# Substitutions in a minibinder against ribosomal RNA small subunit methyltransferase E

The surface our binder covers is mostly loops and strands, with exposed hydrophobic side chains among glutamates and arginines. It belongs to ribosomal RNA small subunit methyltransferase E from Betaproteobacteria, and the 73-residue binder meets it with two helices. All structures and binding outcomes here come from computation, not measurement.

Target sequence: MSPAPRFFVEEPLSVNTRVTLPAAVAHHARTVLRLREGDPVVLFNGLGGEYRAQLAGAAAASGPVQAEVTGFDPIEREPSPRITLIQAQAASDKIDWVVEKAVEVGVARVIVTAAARSTVRIDESRAARRLQHWRELAIAACCQCGRNRPVAVSIAKSLADALGQAREADFKWILDPAAPRGLPPARPGAHRVSLVVGPEGGFEPAELQLAAQAGYEAICLGPRILRTETAGLVAAAAWLALSGEFS

Starting binder: NRERELKAYLKQFRTYIRAFKYLMEDGGDDDANEEELKRFLRMLKEFLKMFLQRFLGKDFNEDLLDFDDDDDE

Predicted structure:
């Protein structure tokens, strides 16, 4: 039994109503997945929970596709620890990977930030397009992994700005291969984490000092050097495991 | 029936309230949180319109839910 496909619909949903699927979703359902009239689907809109629905109007070769909403499940698949990943700018395909896999791992928020040794910068003229692209990636990842809340992705103006946006975190870590300590012992239950990951070339001493002044502890992730797109995901997954989220 | 439908709406509303609390518990100043809050409030307004139209009938005035003071962020 294949699970019903999942679609994001940024509209209010209610049981015993029909919703017209956005054109891109309708195309995916009809043309790519070749779904038929009455086929079960799952809809979510980001306000929590998910909706069981059945396709309507899918028999036509073109034109609008609707879904008849038949049930609501208030289920959420969010980890209890809320992890903010502050990711230094890197090549666009690496950041795309980070966004997609951060959703899958269970990261709550991604902040992309400039760093002194970043080889790529995102200027304001391209920021809106990049943010929309990353939002689409996050939504697609939610469709795949079952999360009902799209992960917010933003661009900070500077490292200081990014650190300030996570000021209220209970645990603040900056990843540094030279750090003398790794992740601390397990802490179960709800808490907030801020993870800062540097660019390929690492952080300059001034950046590490800035993070320390903001309350960040430098930690390492074992003896091997992890790529920038890998380090944050490994730290997040390891912390979620230590917190009991994979049990 | 109408009672089952009302219960379904209330279940969704409780879920939206939990999602709202989760969003508000972040605590810090954050452009991403502001944008998410705007999306949430827009969707909540639309949900309330659906509910009120369904259960209070044709005398419901949608303008009562229009919040004209959401300007630039």
């Amino acid at each position: 039994m294949s699970p019903a496909p999942r679609f994001f619909v940024e509209e209010p949903l209610s049981v015993n109503t029909r919703v017209t699927l956005p054109a891109a979703v309708a195309h995916h359902a009809r043309t790519v997945l070749r779904l038929r009239e009455g086929d079960p689907v799952v809809l979510f809109n980001g306000l929590g929970g998910e909706y069981r629905a059945q396709l309507a109007g899918a028999a036509a070769a073109s034109g609008p596709v609707q879904a008849e909403v038949t049930g609501f499940d208030p289920i959420e698949r969010e980890p209890s620890p809320r992890i903010t990943l502050i990711q230094a700018q890197a090549a666009s395909d690496k950041i795309d990977w980070v966004v997609e896999k951060a959703v899958e791992v269970g990261v709550a928020r991604v902040i992309v930030t400039a760093a002194a040794r970043s080889t790529v910068r995102i200027d304001e003229s391209r920021a809106a397009r990049r943010l929309q692209h990353w939002r689409e990636l996050a939504i697609a990842a939610c469709c795949q992994c079952g999360r009902n809340r799209p992960v917010a992705v933003s661009i900070a103006k500077s490292l200081a700005d990014a650190l300030g946006q996570a000021r209220e975190a209970d645990f603040k870590w900056i990843l540094d291969p030279a750090a003398p300590r790794g992740l601390p012992p397990a802490r179960p239950g709800a808490h907030r984490v801020s993870l800062v990951v540097g660019p390929e070339g690492g952080f300059e001493p001034a950046e590490l000092q800035l993070a320390a002044q903001a309350g960040y502890e430098a930690i390492c992730l074992g003896p091997r050097i992890l790529r920038t797109e890998t380090a944050g995901l490994v730290a997040a997954a390891a912390w979620l495991a230590l917190s009991g989220e994979f049990s | 029936n109408r009672e089952r439908e009302l219960k379904a709406y209330l279940k969704q509303f409780r879920t939206y309230i939990r999602a709202f609390k989760y969003l508000m518990e972040d605590g810090g100043d954050d452009d991403a949180n502001e944008e998410e809050l705007k999306r949430f409030l827009r969707m909540l307004k639309e949900f309330l319109k659906m509910f009120l139209q369904r259960f209070l009938g044709k005398d419901f005035n949608e303008d009562l839910l229009d919040f004209d003071d959401d300007d630039d962020e």

Each mutant carries substitutions in the binder and is compared with the parent, the best design so far.

## D26K/D31L

Does D26K/D31L weaken the interaction with the target?

Prediction: Yes, severely. Binder loop residue D26 only grazes target R82 and R109, while D31, in helix 2, has no lasting partner. Lysine beside those arginines may be repelled, but the mutant has no reliable pose in which to check this.

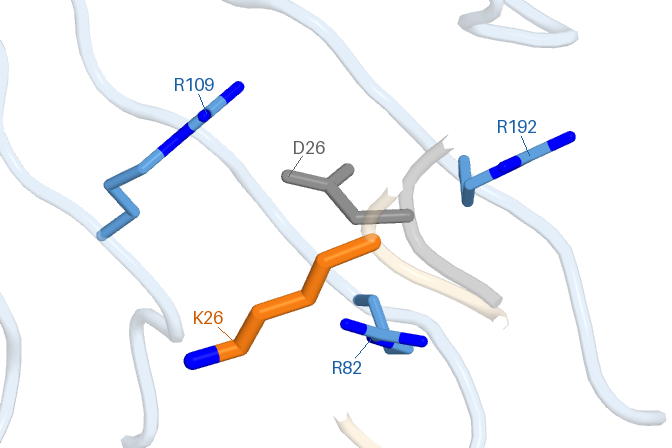
D26K overlaid on the parent's pose near target R82, R109 and R192, with the old side chain gray, the new one orange and target residues blue. Here and below, any dashes link polar atoms that lie close in one sampled model; the discussion ignores those that don't recur across predictions.

## E36R/F40E

If the binder carried E36R/F40E, would binding get stronger?

Prediction: No, it would weaken. In helix 2, E36 makes no stable contact, but F40 rests against target L47. The mutant cannot be placed with confidence; plausibly, a charged glutamate is a poor replacement for a ring covering leucine.

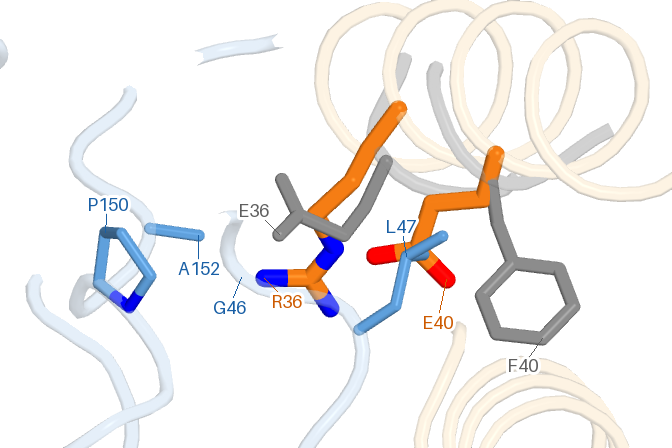
F40E and E36R with target G46, L47, P150 and A152.

## D29N/R39L

Would we expect D29N/R39L to bind less well than the parent?

Prediction: Yes, much less well. The binder's loop residue D29 just brushes target R167. R39, in helix 2, forms a salt bridge with target E10, despite lying against the similarly charged R135. Leucine cannot make that bridge, a possible reason why no convincing pose emerges.

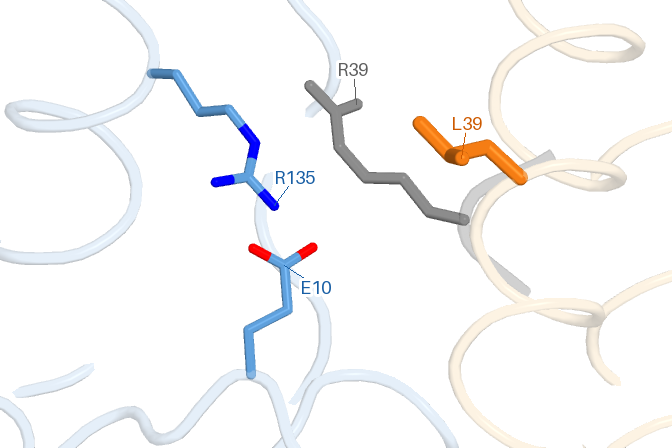
R39L overlaid on the parent's pose beside target E10 and R135.

## D26W/M43V

Does D26W/M43V reduce affinity for the target?

Prediction: Yes, affinity seems to fall. Binder M43 reaches from helix 2 to target E10, E11, N45 and L47, a span that the shorter valine may not cover. D26W also puts a bulky ring in the loop, and the uncertain pose leaves either explanation open.

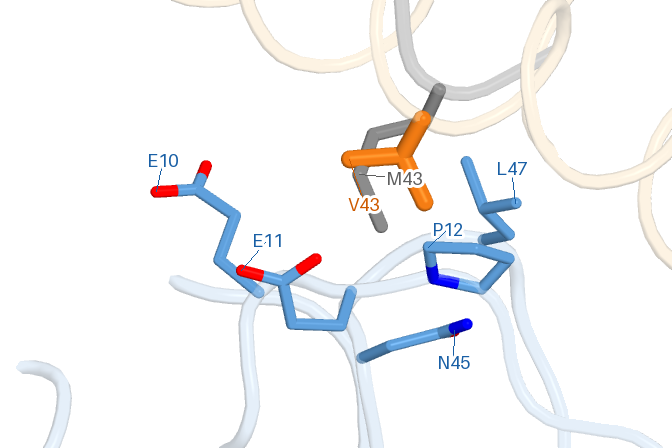
M43V among target E10, E11, P12, N45 and L47.

## E34K/E46R

How does E34K/E46R affect the bound state?

Prediction: It is greatly stabilised. In helix 2, E46 merely leans on target P12. R46 keeps that contact, adds a salt bridge to target E11 and hydrogen-bonds to the backbone of target E10. Elsewhere, binder Y9 loses its hydrogen bond to target S14, and binder R39 its bridge to target E10.

Position 34 has no steady partner before or after, so arginine complementing the acidic loop is the likelier cause, though it is not tested alone. This mutant becomes the parent.

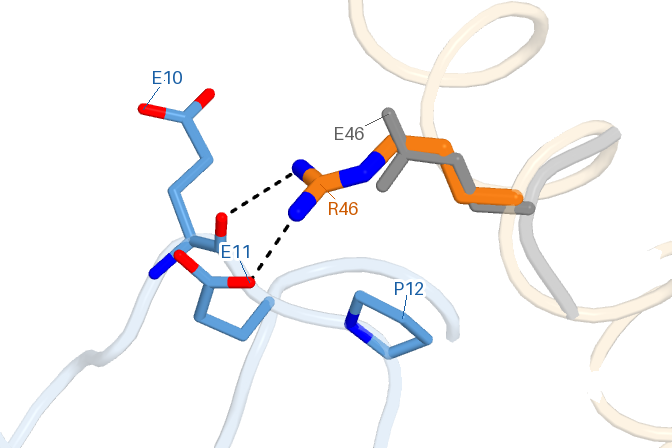
E46R beside target E10, E11 and P12.

## Q12W/M43L

Tighter or looser binding after Q12W/M43L?

Prediction: Far looser. Binder Q12, in helix 1, hydrogen-bonds to target S14 and Y51 and lies against F72, while binder M43 fits between the target's acidic loop and L47. Tryptophan may be too large, or branched leucine the wrong shape; there is no dependable pose to tell us.

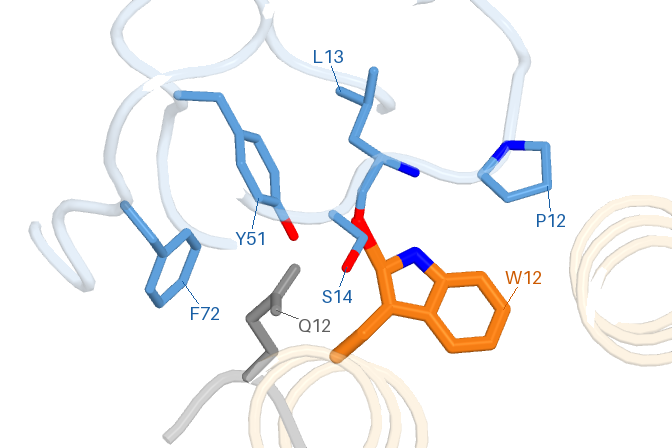
Q12W with target P12, L13, S14, Y51 and F72.

## Q12I/D30I

Does Q12I/D30I weaken the interaction?

Prediction: No, it tightens. Binder I12 gives up glutamine's hydrogen bonds but still nestles against target S14, Y51 and F72. D30I, in helix 2, removes a salt bridge to target R109 and contact with Q165, leaving no regular partner.

Along helix 1, E5, A8 and A19 gain contacts with target N16, V15 and L47 respectively, while binder Y16 and Y22 lose hydrogen bonds to target Y51 and R82. Perhaps isoleucine seats the helix better on the aromatic patch, though neither substitution is isolated. Both carry forward into the new parent.

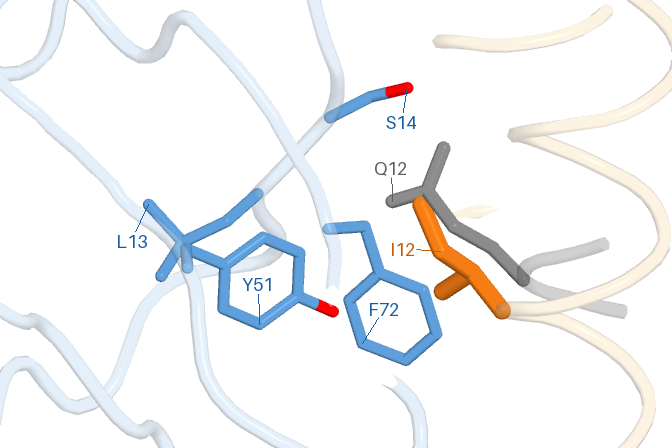
Q12I with target L13, S14, Y51 and F72.

## I12E/R18D

Would binding get stronger with I12E/R18D?

Prediction: No, it would weaken. Binder E12 keeps target S14 but loses Y51 and F72, and the binder's contacts with target N16, V15 and G48 also go. R18D, further along helix 1, removes a positive charge near target R149, yet the aspartate scarcely reaches it. Lost aromatic packing probably outweighs any electrostatic relief.

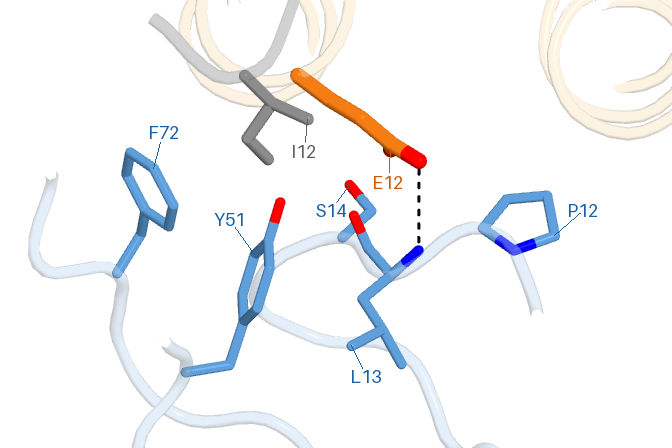
I12E with target P12, L13, S14, Y51 and F72.

## A8E/Y22R

Should we anticipate poorer binding from A8E/Y22R?

Prediction: No, comparable binding. In helix 1, E8 touches target V15 just as alanine does. Y22 lies against target R82 and R149; R22 keeps the R149 contact but brings positive charge near both. The contacts do not explain why this is tolerated. The parent stays.

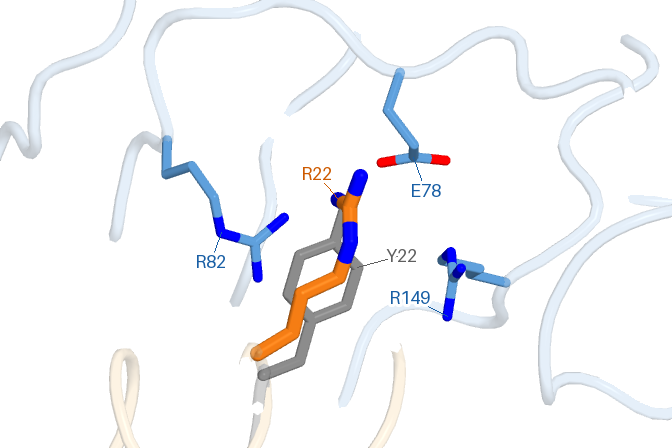
Y22R near target E78, R82 and R149.

## Y9W/N61G

Does Y9W/N61G lower affinity?

Prediction: No, affinity seems steady. In helix 1, Y9 touches target S14; the larger W9 also reaches T17 and hydrogen-bonds to S14 and the V15 backbone. Binder loop position 61 has no stable contact either way. Lost contacts with target N16, A152 and L13 may offset the gains, and neither substitution is kept.

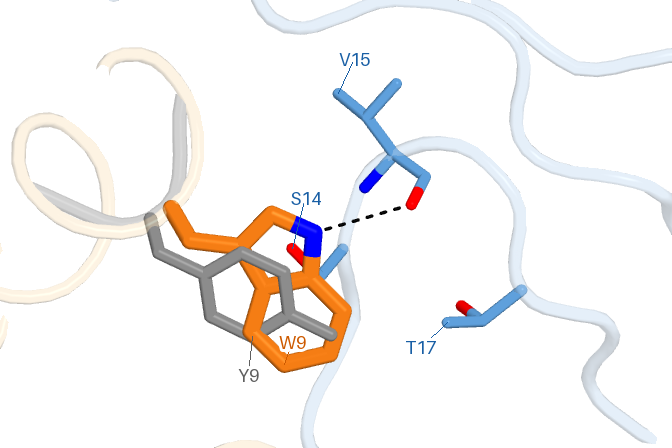
Y9W beside target S14, V15 and T17.

## E25D/E36D

What does E25D/E36D do to the bound state?

Prediction: It is essentially unaltered. At the end of helix 1, E25 has a backbone hydrogen bond with target R192; D25 instead has a salt bridge to R192 and a backbone hydrogen bond with R82. Binder E36 now rests on target A152, which the shorter D36 hardly reaches. The changes may cancel, and the parent stands.

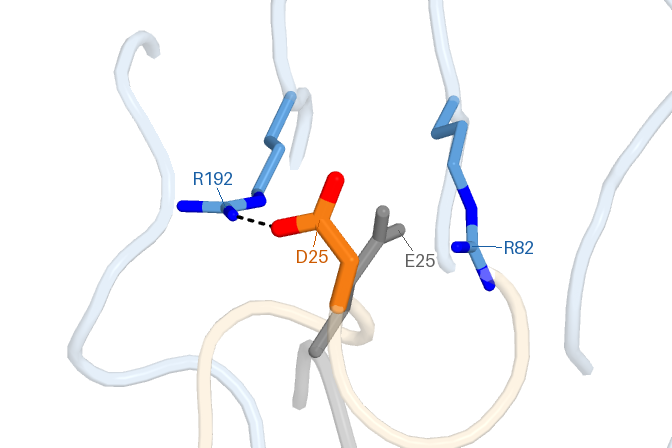
E25D with target R82 and R192.

## Y22R/E25D

Tighter or looser with Y22R/E25D?

Prediction: Neither, really. Binder R22 again sits near target R82 and R149, while binder D25 keeps the backbone hydrogen bond with target R192, this time without a salt bridge. This end of helix 1 appears tolerant, but we keep the parent.

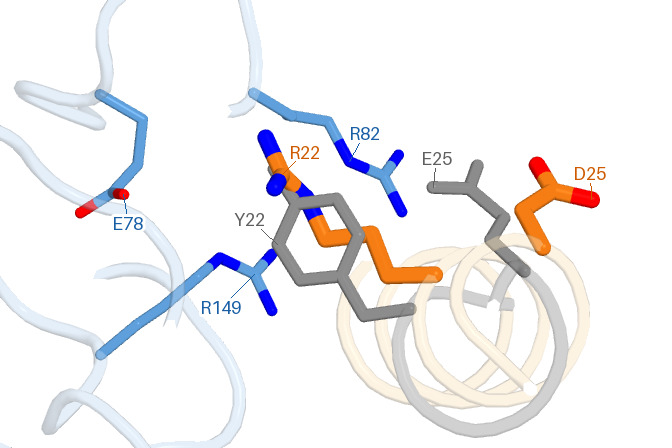
Y22R and E25D, with target E78, R82 and R149.

## I12L/E36N

Does I12L/E36N weaken the interaction?

Prediction: Yes, substantially. Binder L12 retains target S14 but loses Y51 and F72, and binder E5, A8 and Y9 lose their contacts too. Binder N36 only skims target A152 and R135, where glutamate packs against A152. Leucine branches further from the backbone than isoleucine, so shape may matter beyond hydrophobicity, although E36N could share the blame.

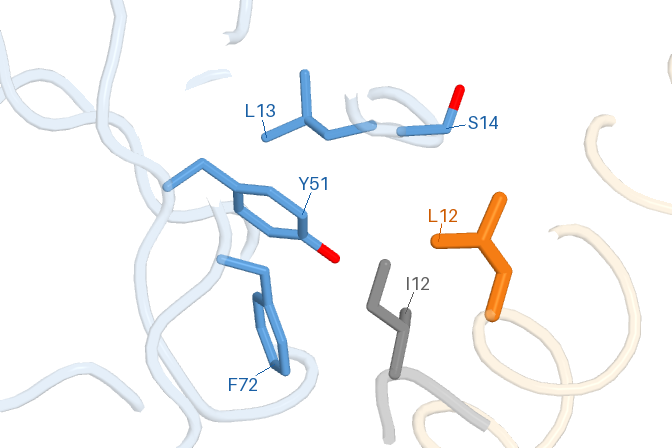
I12L with target L13, S14, Y51 and F72.

## K11Y/R39K

If the binder carried K11Y/R39K, would it bind more strongly?

Prediction: No, far more weakly. K11, in helix 1, lies against target F72, and in this parent binder R39 again bridges to target E10. Lysine preserves the charge but lacks arginine's reach and broad hydrogen-bonding tip, while tyrosine may fit poorly beside F72. Without a trustworthy pose, both remain conjecture.

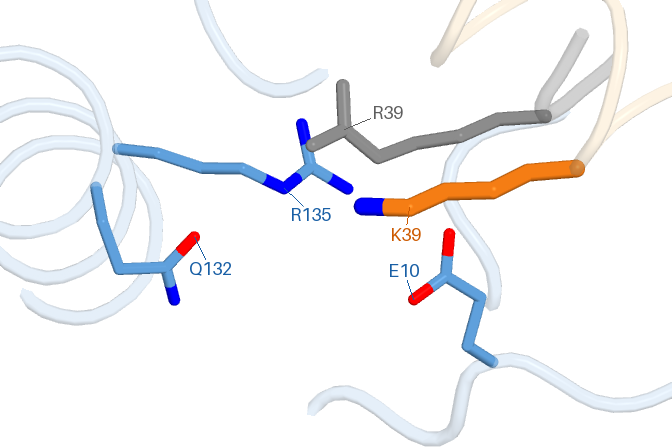
R39K near target E10, Q132 and R135.

## K11R/Y16F

Would we anticipate weaker binding from K11R/Y16F?

Prediction: Yes, much weaker. Binder R11 loses lysine's contact with target F72, whereas binder F16 still meets target L47 as tyrosine does. Binder I12 also leaves target F72, and contacts with target N16 and V15 disappear. Helix 1 seems to be unseated, though we cannot assign that to one substitution.

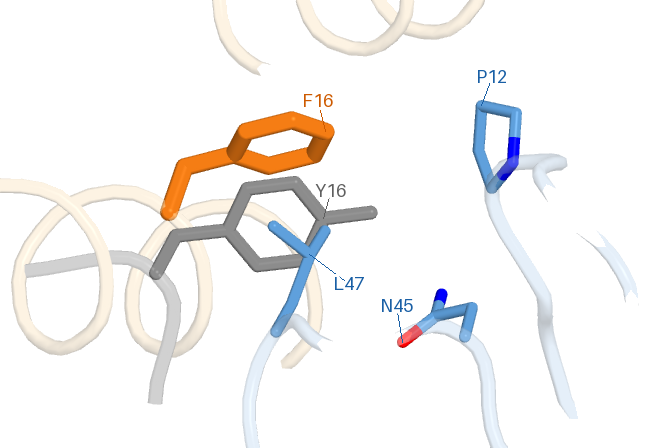
Y16F with target P12, N45 and L47.

## What the target wants

The best design carries Q12I/D30I/E34K/E46R. Its modelled interface is confident, and it is predicted to bind far better than the start.

Final binder: NRERELKAYLKIFRTYIRAFKYLMEDGGDIDANKEELKRFLRMLKRFLKMFLQRFLGKDFNEDLLDFDDDDDE

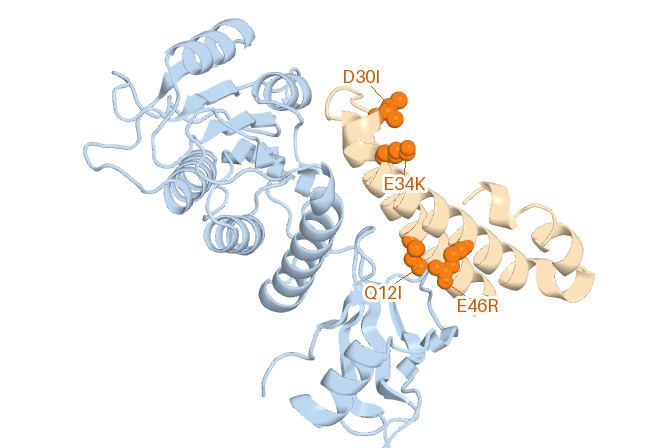
The final complex, with the target pale blue, the binder pale orange and side chains that differ from the start as orange spheres.

Because substitutions come in pairs, preferences at single positions are inferences. On helix 1, the predictions favor isoleucine at 12 against target Y51 and F72, lysine at 11 beside F72, and tyrosine at 16 on target L47. On helix 2, they favor arginines at 39 and 46 for target E10 and E11, with phenylalanine kept at 40 and flexible methionine at 43, reaching target P12, N45 and L47.

Binder positions 8, 9, 22 and 25 accept the alternatives tried, without predicted gain. The predictions argue against tryptophan, glutamate or leucine at 12, lysine or tryptophan at 26, and even conservative-looking replacements at 11, 39 and 43.